User: A cysteine with a tryptophan beside it marks this site on bacterial peptide methionine sulfoxide reductase MsrB. How does the nanobody meet it?

Target: MTRAFLFAAALLAALPAAAQTTAKRSDADLRRALTPLQYEVTQHAATETPFRNAFWDNHRAGIYVDIVSGEPLFSSLDKFDSGTGWPSFTRPLEPTNIKQNVDRELGMVRTEVRSTHANSHLGHLFDDGPAPTGLRYCINSASLRFVPVDSLQALGYGKYAAAFKAKR

Starting nanobody: EVQLVESGGGLVQAGGSLRLFCAASGFTISDDDIAWLRQAPGKRREWVALILPDGSTLYADSVKDRFTISRDNAKNTVSLQMNSLKPEDTAIYFCARPYEGMSFLWGQGTQVTVSS

Modelled complex:
Amino acid sequence: MTRAFLFAAALLAALPAAAQTTAKRSDADLRRALTPLQYEVTQHAATETPFRNAFWDNHRAGIYVDIVSGEPLFSSLDKFDSGTGWPSFTRPLEPTNIKQNVDRELGMVRTEVRSTHANSHLGHLFDDGPAPTGLRYCINSASLRFVPVDSLQALGYGKYAAAFKAKR
Amino acid sequence: EVQLVESGGGLVQAGGSLRLFCAASGFTISDDDIAWLRQAPGKRREWVALILPDGSTLYADSVKDRFTISRDNAKNTVSLQMNSLKPEDTAIYFCARPYEGMSFLWGQGTQVTVSS
């Protein structure tokens, strides 16, 4: 009976483009899709090595999206060299895609930041940043995928392209 | 208690050399990443060099091939050999230990002044 092949082919064609959605994934799917470092950072709040990560010194124009969900998080327009060895931003690109957890341990107040839809650990928020916000979103590169400005339209992020047309 | 203490700073002529030292107490320096950073007057702190527990080293482009970070496990110290010094290298130099939550343990700093 050849009807089982048509059903299987229809299921494969119906698979969502999970890298372009905010759908939650199983732990098994995450372990397959992510490198060990990406998994430990996003799922278990590990901190990557400073100065030895993909984006601490990335100066290319574009946006940074969640490695799990693809949800937009930060823009190169808000990126600055913090001197700390992790990519740092003065504000989020999409504030509704960032959530904060305050941690008061060992007499210190630390603000963890996570993505809203994937709930990935991203990094920490500090109040020692530069103008205009005074804030430093200190983010693990392992939680991010970089989308260069030339790829925004093709990858479904075209709504952000206009901000780069005025850049000097 | 856990501390990092820098030493070896001073005044040196352009083209000269200087060696800085970072002594650790309260922890074993070979178990951690150790960085050198510097801060020039009126500027933000910037990274200079990093040594990892496996002995790997990384350098900022501005100091590559002129500076060498190394570790002496017997003395529980990290050092920074600075050659071909330029006036632009004038800064307070700090050693630092990165730790969880994207924080650093800092030393007090040592002044390096490079005269032209």

Model: All structures and outcomes here are computed rather than measured, so real binding may differ. In the binder's CDR3 loop, M102 nestles among the target's C138, W86, G123, F126, I139 and N140, while F104 rests against target T84 and W86. Binder framework residues W47 and R44 reach target F51 and W56, and D81, respectively. Numbering is sequential along each chain, not by an antibody scheme.

User: Does the L58D design outperform the starting nanobody at binding?

Model: Yes, it is predicted to, and it becomes the running best. In CDR2, leucine merely leans on the target's R52, whereas aspartate forms a salt bridge with it. Binder S56 and D33 also gain hydrogen bonds to target R52 and T49, respectively. A negative charge here probably suits the positive arginine.

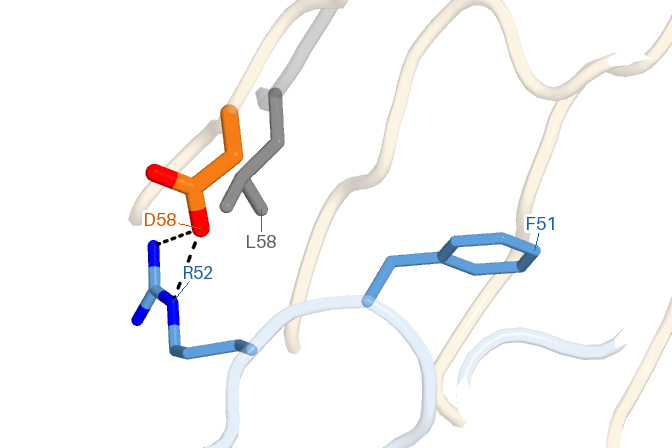
L58D beside target F51 and R52, with the old side chain gray, the new one orange and target residues blue. The close-ups each come from a single predicted structure, whose polar contacts are dashed; the text goes by what most predictions agree on, which may be fewer bonds.

User: Would adding G101D make the binder better?

Model: Probably, yes: predicted binding improves, and the replacement is kept. The CDR3 glycine only grazes the target. Aspartate lies against target R110 and H124, forming a salt bridge with the first and a hydrogen bond from its own backbone to the second. Pairing with another arginine plausibly helps anchor the loop.

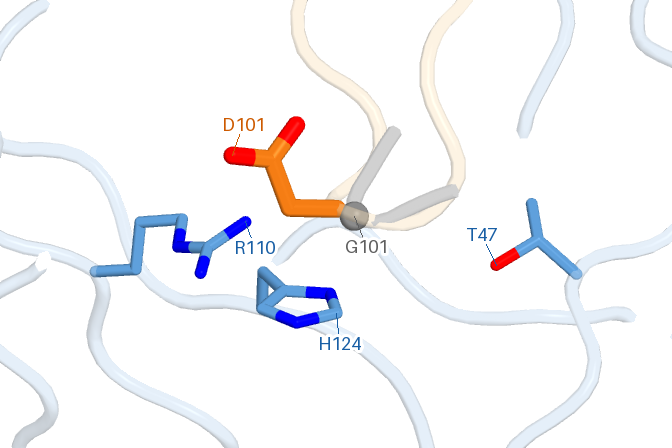
G101D with target T47, R110 and H124.

User: Pick the word for binding with F104N: stronger or weaker?

Model: Far weaker, by prediction, than the L58D/G101D running best. This CDR3 phenylalanine spans target P50, T84 and W86, while asparagine retains only T84. A small polar group seems a poor substitute for a broad ring against proline and tryptophan.

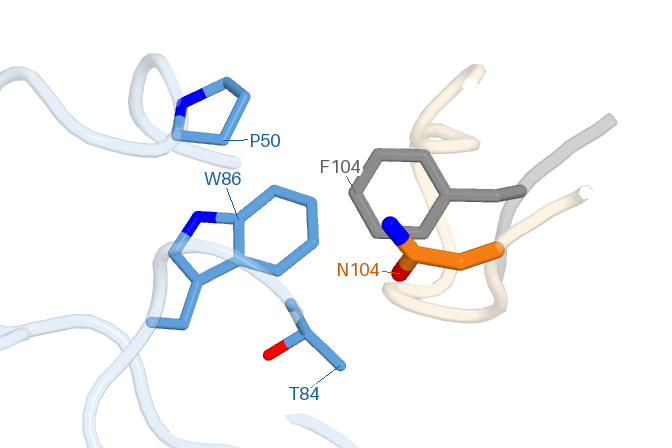
F104N with target P50, T84 and W86.

User: Is the S103F design a stronger or weaker binder than the running best?

Model: Much weaker, as modelled. Serine in CDR3 just brushes target F126, and phenylalanine reaches M108, R110 and F126. However, binder E100 loses its hydrogen bonds with target T47, suggesting that the added bulk disturbs the loop's fit.

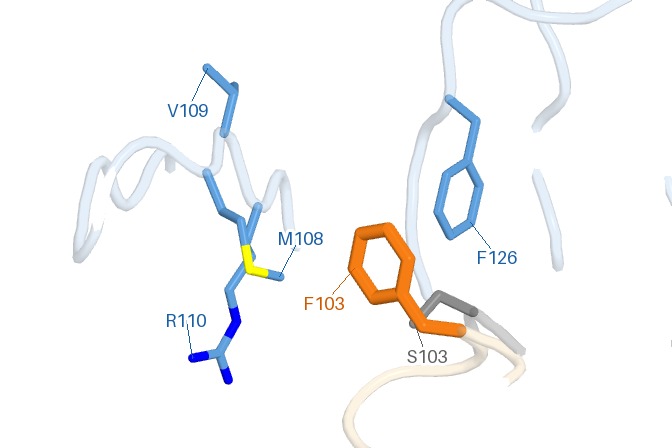
S103F with target M108, V109, R110 and F126.

User: What's the verdict on M102Q?

Model: Neutral: predicted binding is about unchanged, and methionine stays. Glutamine keeps contact with target T47, W86, F126 and C138 but gives up G123, I139 and N140. It adds hydrogen bonds to H124 and to the backbones of H124 and C138. Similar in length to methionine, it may make up in polar bonds what it loses in packing.

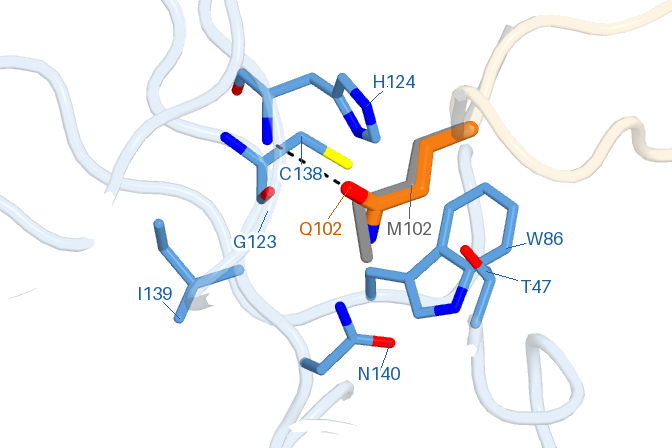
M102Q among target T47, W86, G123, H124, C138, I139 and N140.

User: Does L50D outperform the running best?

Model: No, it is predicted to underperform. The CDR2 leucine lightly skirts target T49, P50 and R52. Aspartate makes a salt bridge with R52, but binder D58 loses its own, so the two acids may be competing for one partner.

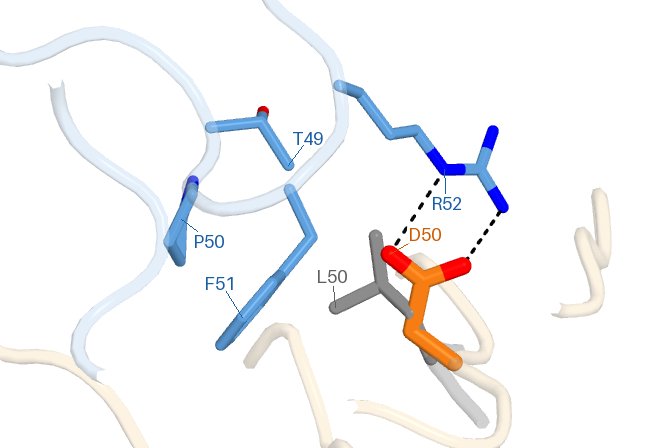
L50D with target T49, P50, F51 and R52.

User: Would D58L/E100G make the binder better?

Model: Probably not; it looks far worse, with no reliable binding arrangement predicted. The pair removes the aspartate that bridges to target R52 and the CDR3 glutamate that hydrogen-bonds with target T47. Glycine may also loosen the loop, but each replacement's share of the loss is unclear.

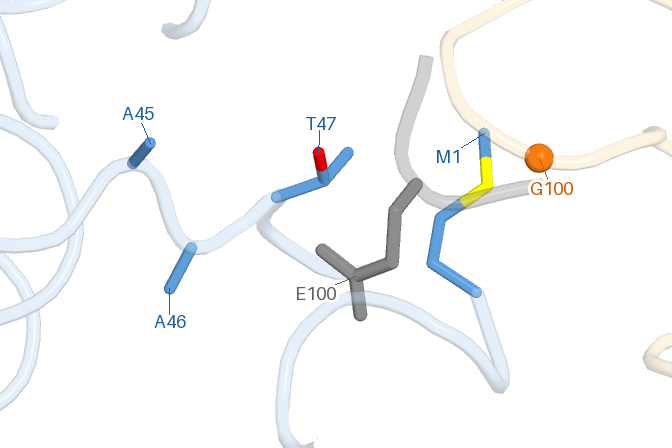
E100G with target M1, A45, A46 and T47.

User: Stronger or weaker: which word fits D58K?

Model: Weaker, by a wide predicted margin. The salt bridge with target R52 disappears, the binder shifts position, and lysine ends up scarcely reaching target W56. Repulsion between lysine and arginine is a likely cause, consistent with the benefit of aspartate here.

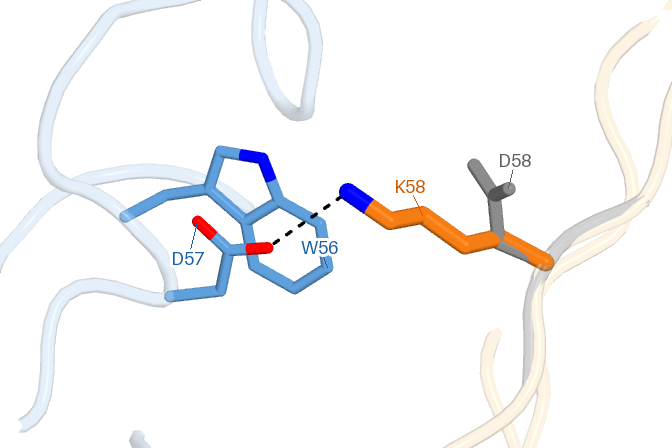
D58K with target W56 and D57, the old binder laid onto the new pose.

User: Is the D101M design stronger or weaker than the running best?

Model: Far weaker in the prediction. Methionine still lies against target R110 and H124, but lacks aspartate's salt bridge and backbone hydrogen bond. Filling the space appears insufficient without those polar links.

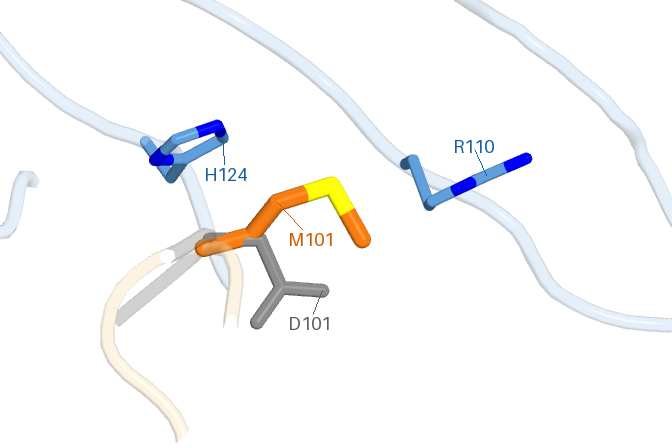
D101M with target R110 and H124.

User: What's the verdict on M102T?

Model: Unfavourable, with much weaker binding expected. No dependable pose emerges, so the new contacts are unknown. Threonine is short and branched, and presumably cannot extend toward target W86 and C138 as methionine and glutamine do.

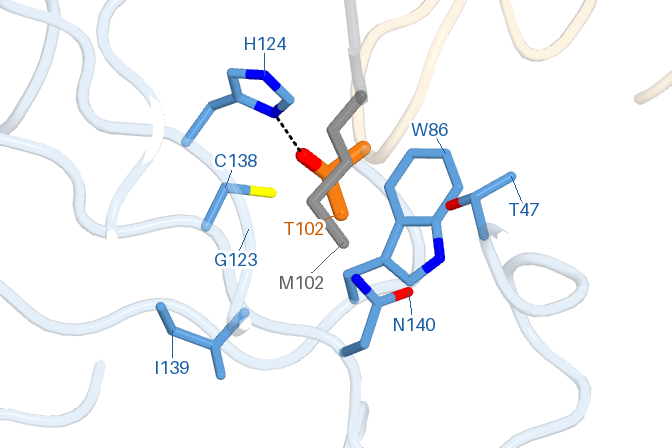
M102T among target T47, W86, G123, H124, C138, I139 and N140.

User: Does D33K/L50Y outperform the running best?

Model: No, its computed binding falls far short. Both original residues only skim target T49 and P50. Lysine in CDR1 now hydrogen-bonds to T49, while tyrosine meets T49 and bonds to the backbone of P50. Meanwhile, binder L52, S56 and P98 lose contacts with target T49, R52 and W86, respectively. Crowding is plausible, though neither replacement can be singled out.

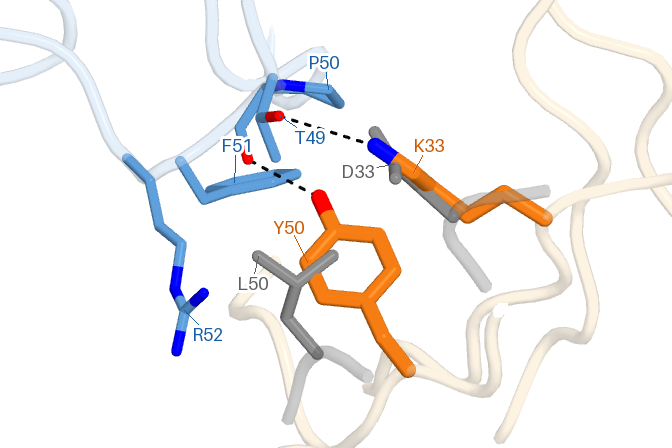
D33K/L50Y with target T49, P50, F51 and R52.

User: Would M102A improve the binder?

Model: Probably not; the prediction is much worse and leaves the binder's placement uncertain. Alanine's lone methyl group likely leaves the pocket around target W86, F126 and C138 unfilled. As with threonine, reach seems to be the problem.

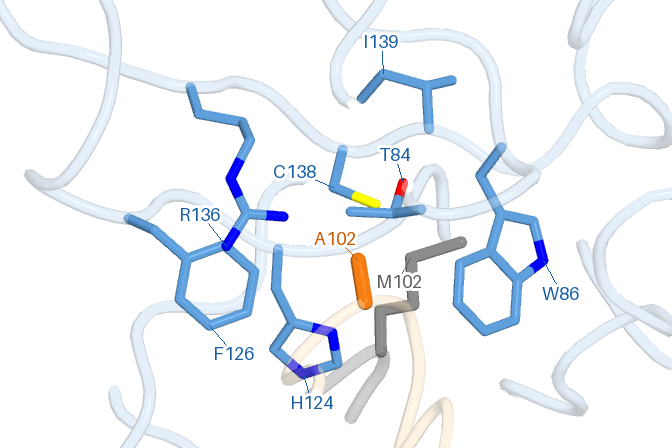
M102A among target T84, W86, H124, F126, R136, C138 and I139.

User: Pick a word for S103I: stronger or weaker?

Model: Weaker, and greatly so in the model. Serine's faint contact with target F126 gives way to a complex too uncertain to interpret. Isoleucine may be too bulky or too restrictive for this part of CDR3.

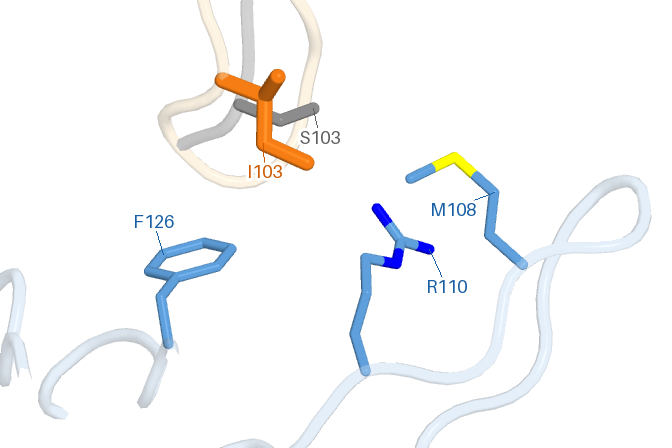
S103I with target M108, R110 and F126.

User: Is D33L a stronger or weaker binder than the running best?

Model: It is expected to be much weaker. Aspartate sits at the edge of target T49 and P50, and leucine settles against P50. Yet binder L52 loses touch with target T49 and R52, and binder E100 loses a hydrogen bond to target T47. A greasy side chain here may unsettle the neighbouring contacts.

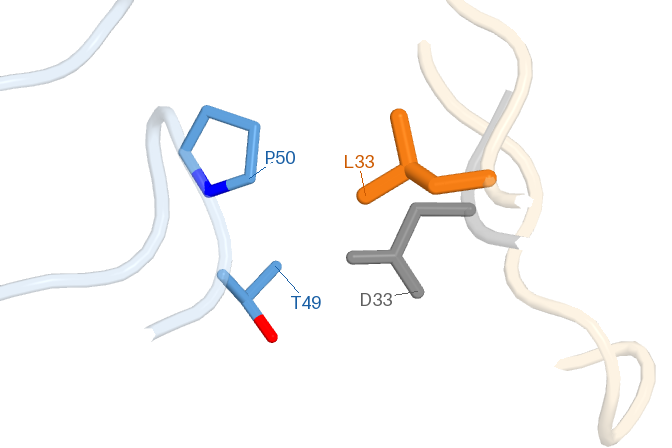
D33L with target T49 and P50.

User: What's the verdict on L52I/E100R?

Model: Favourable: predicted binding improves, and both join L58D/G101D in the running best. In CDR2, isoleucine keeps leucine's contact with target R52 but leaves T49, which binder D33 and L50 now press against. In CDR3, glutamate bonds only with target T47. Arginine keeps one backbone bond there and reaches the backbones of target H44 and A45, whose carbonyls suit its hydrogen-bond donors. Either replacement, or both, could account for the gain.

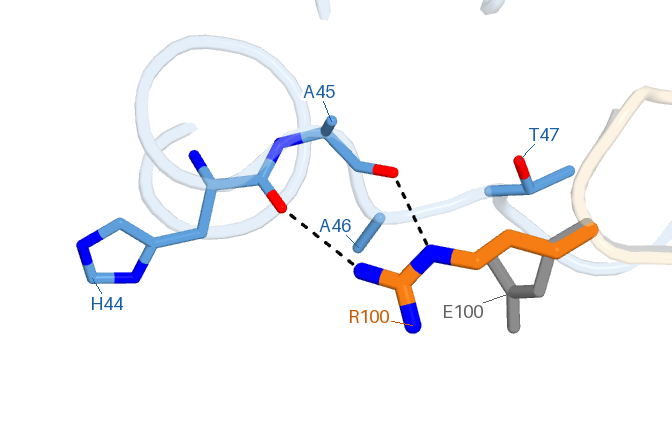
E100R with target H44, A45, A46 and T47.

User: Does L50W outperform this new running best?

Model: No, it underperforms heavily in the prediction. Leucine contacts target T49, and tryptophan spreads across T49, P50 and F51. But binder D33 loses its hold on T49, and binder I52 parts from target R52. The large ring probably displaces its neighbours.

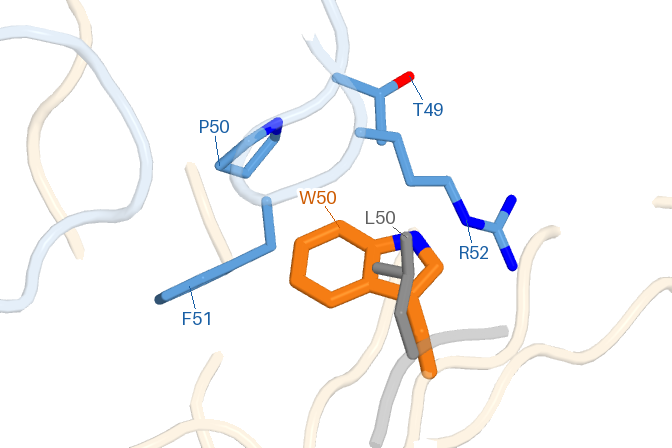
L50W with target T49, P50, F51 and R52.

User: Would P98F make the binder better?

Model: Probably not; modelled binding looks worse. The CDR3 proline rests on target P50 and W86. Phenylalanine adds F51 and T84, but binder D33 and L50 lose target T49. Proline's compact, rigid ring may seat the loop better.

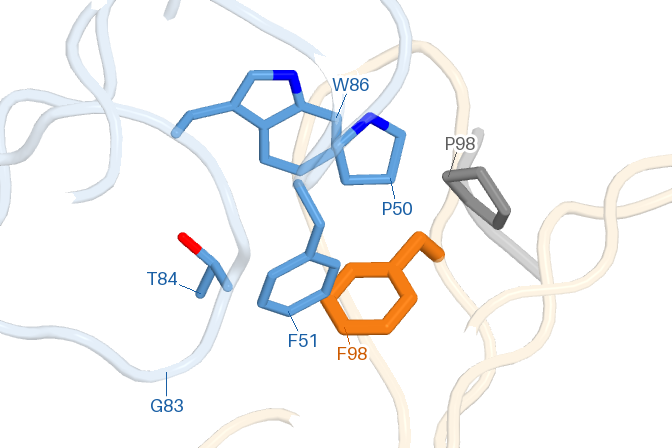
P98F with target P50, F51, G83, T84 and W86.

User: Which word fits S103V: stronger or weaker?

Model: Far weaker, as computed. Serine hardly engages target F126, and valine yields no trustworthy pose, so contacts do not explain the drop. Since phenylalanine and isoleucine also fare badly, the loop may depend on a small, polar residue here.

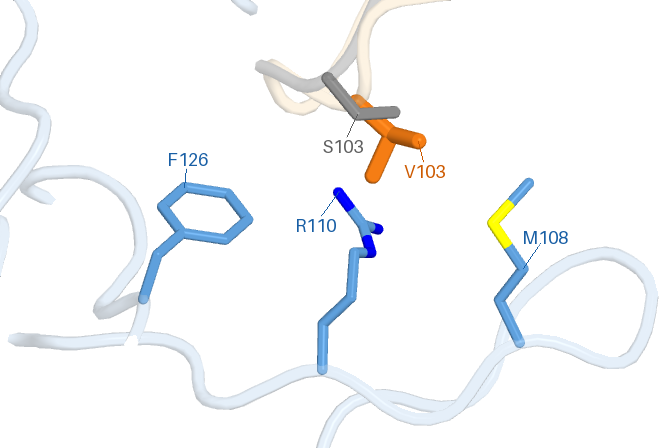
S103V with target M108, R110 and F126.

User: Which design is best overall?

Model: The one carrying L52I/L58D/E100R/G101D. It is predicted to bind far better than the starting nanobody, and its interface is modelled with confidence.

Final nanobody: EVQLVESGGGLVQAGGSLRLFCAASGFTISDDDIAWLRQAPGKRREWVALIIPDGSTDYADSVKDRFTISRDNAKNTVSLQMNSLKPEDTAIYFCARPYRDMSFLWGQGTQVTVSS

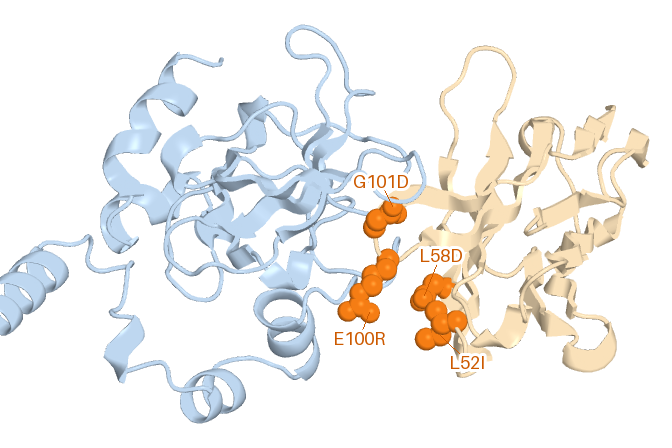
The whole final complex, with the target pale blue, the binder pale orange and side chains that differ from the start as orange spheres.

User: What does this target want from a binder?

Model: The predictions favour a long, unbranched side chain at binder position 102, reaching toward target W86 and C138. Methionine and glutamine serve about equally. Nearby, they favour aromatic F104 and compact P98 against target P50 and W86, while framework W47 covers target F51 and W56.

They also favour aspartates at binder positions 58 and 101, facing target R52 and R110. In the final model D58 retains its salt bridge, whereas D101 lies against R110 without one and keeps its backbone bond to target H124. Binder I52 and R100 are favoured as a pair, with the arginine reaching the target's backbone at H44 and A45.

On the binder, the predictions argue against short residues at 102, hydrophobic replacements for S103, D101 or D33, a positive charge at 58, and an acid or a large ring at 50. Extra contact at one position repeatedly comes with losses elsewhere, so a replacement is best judged by the whole interface.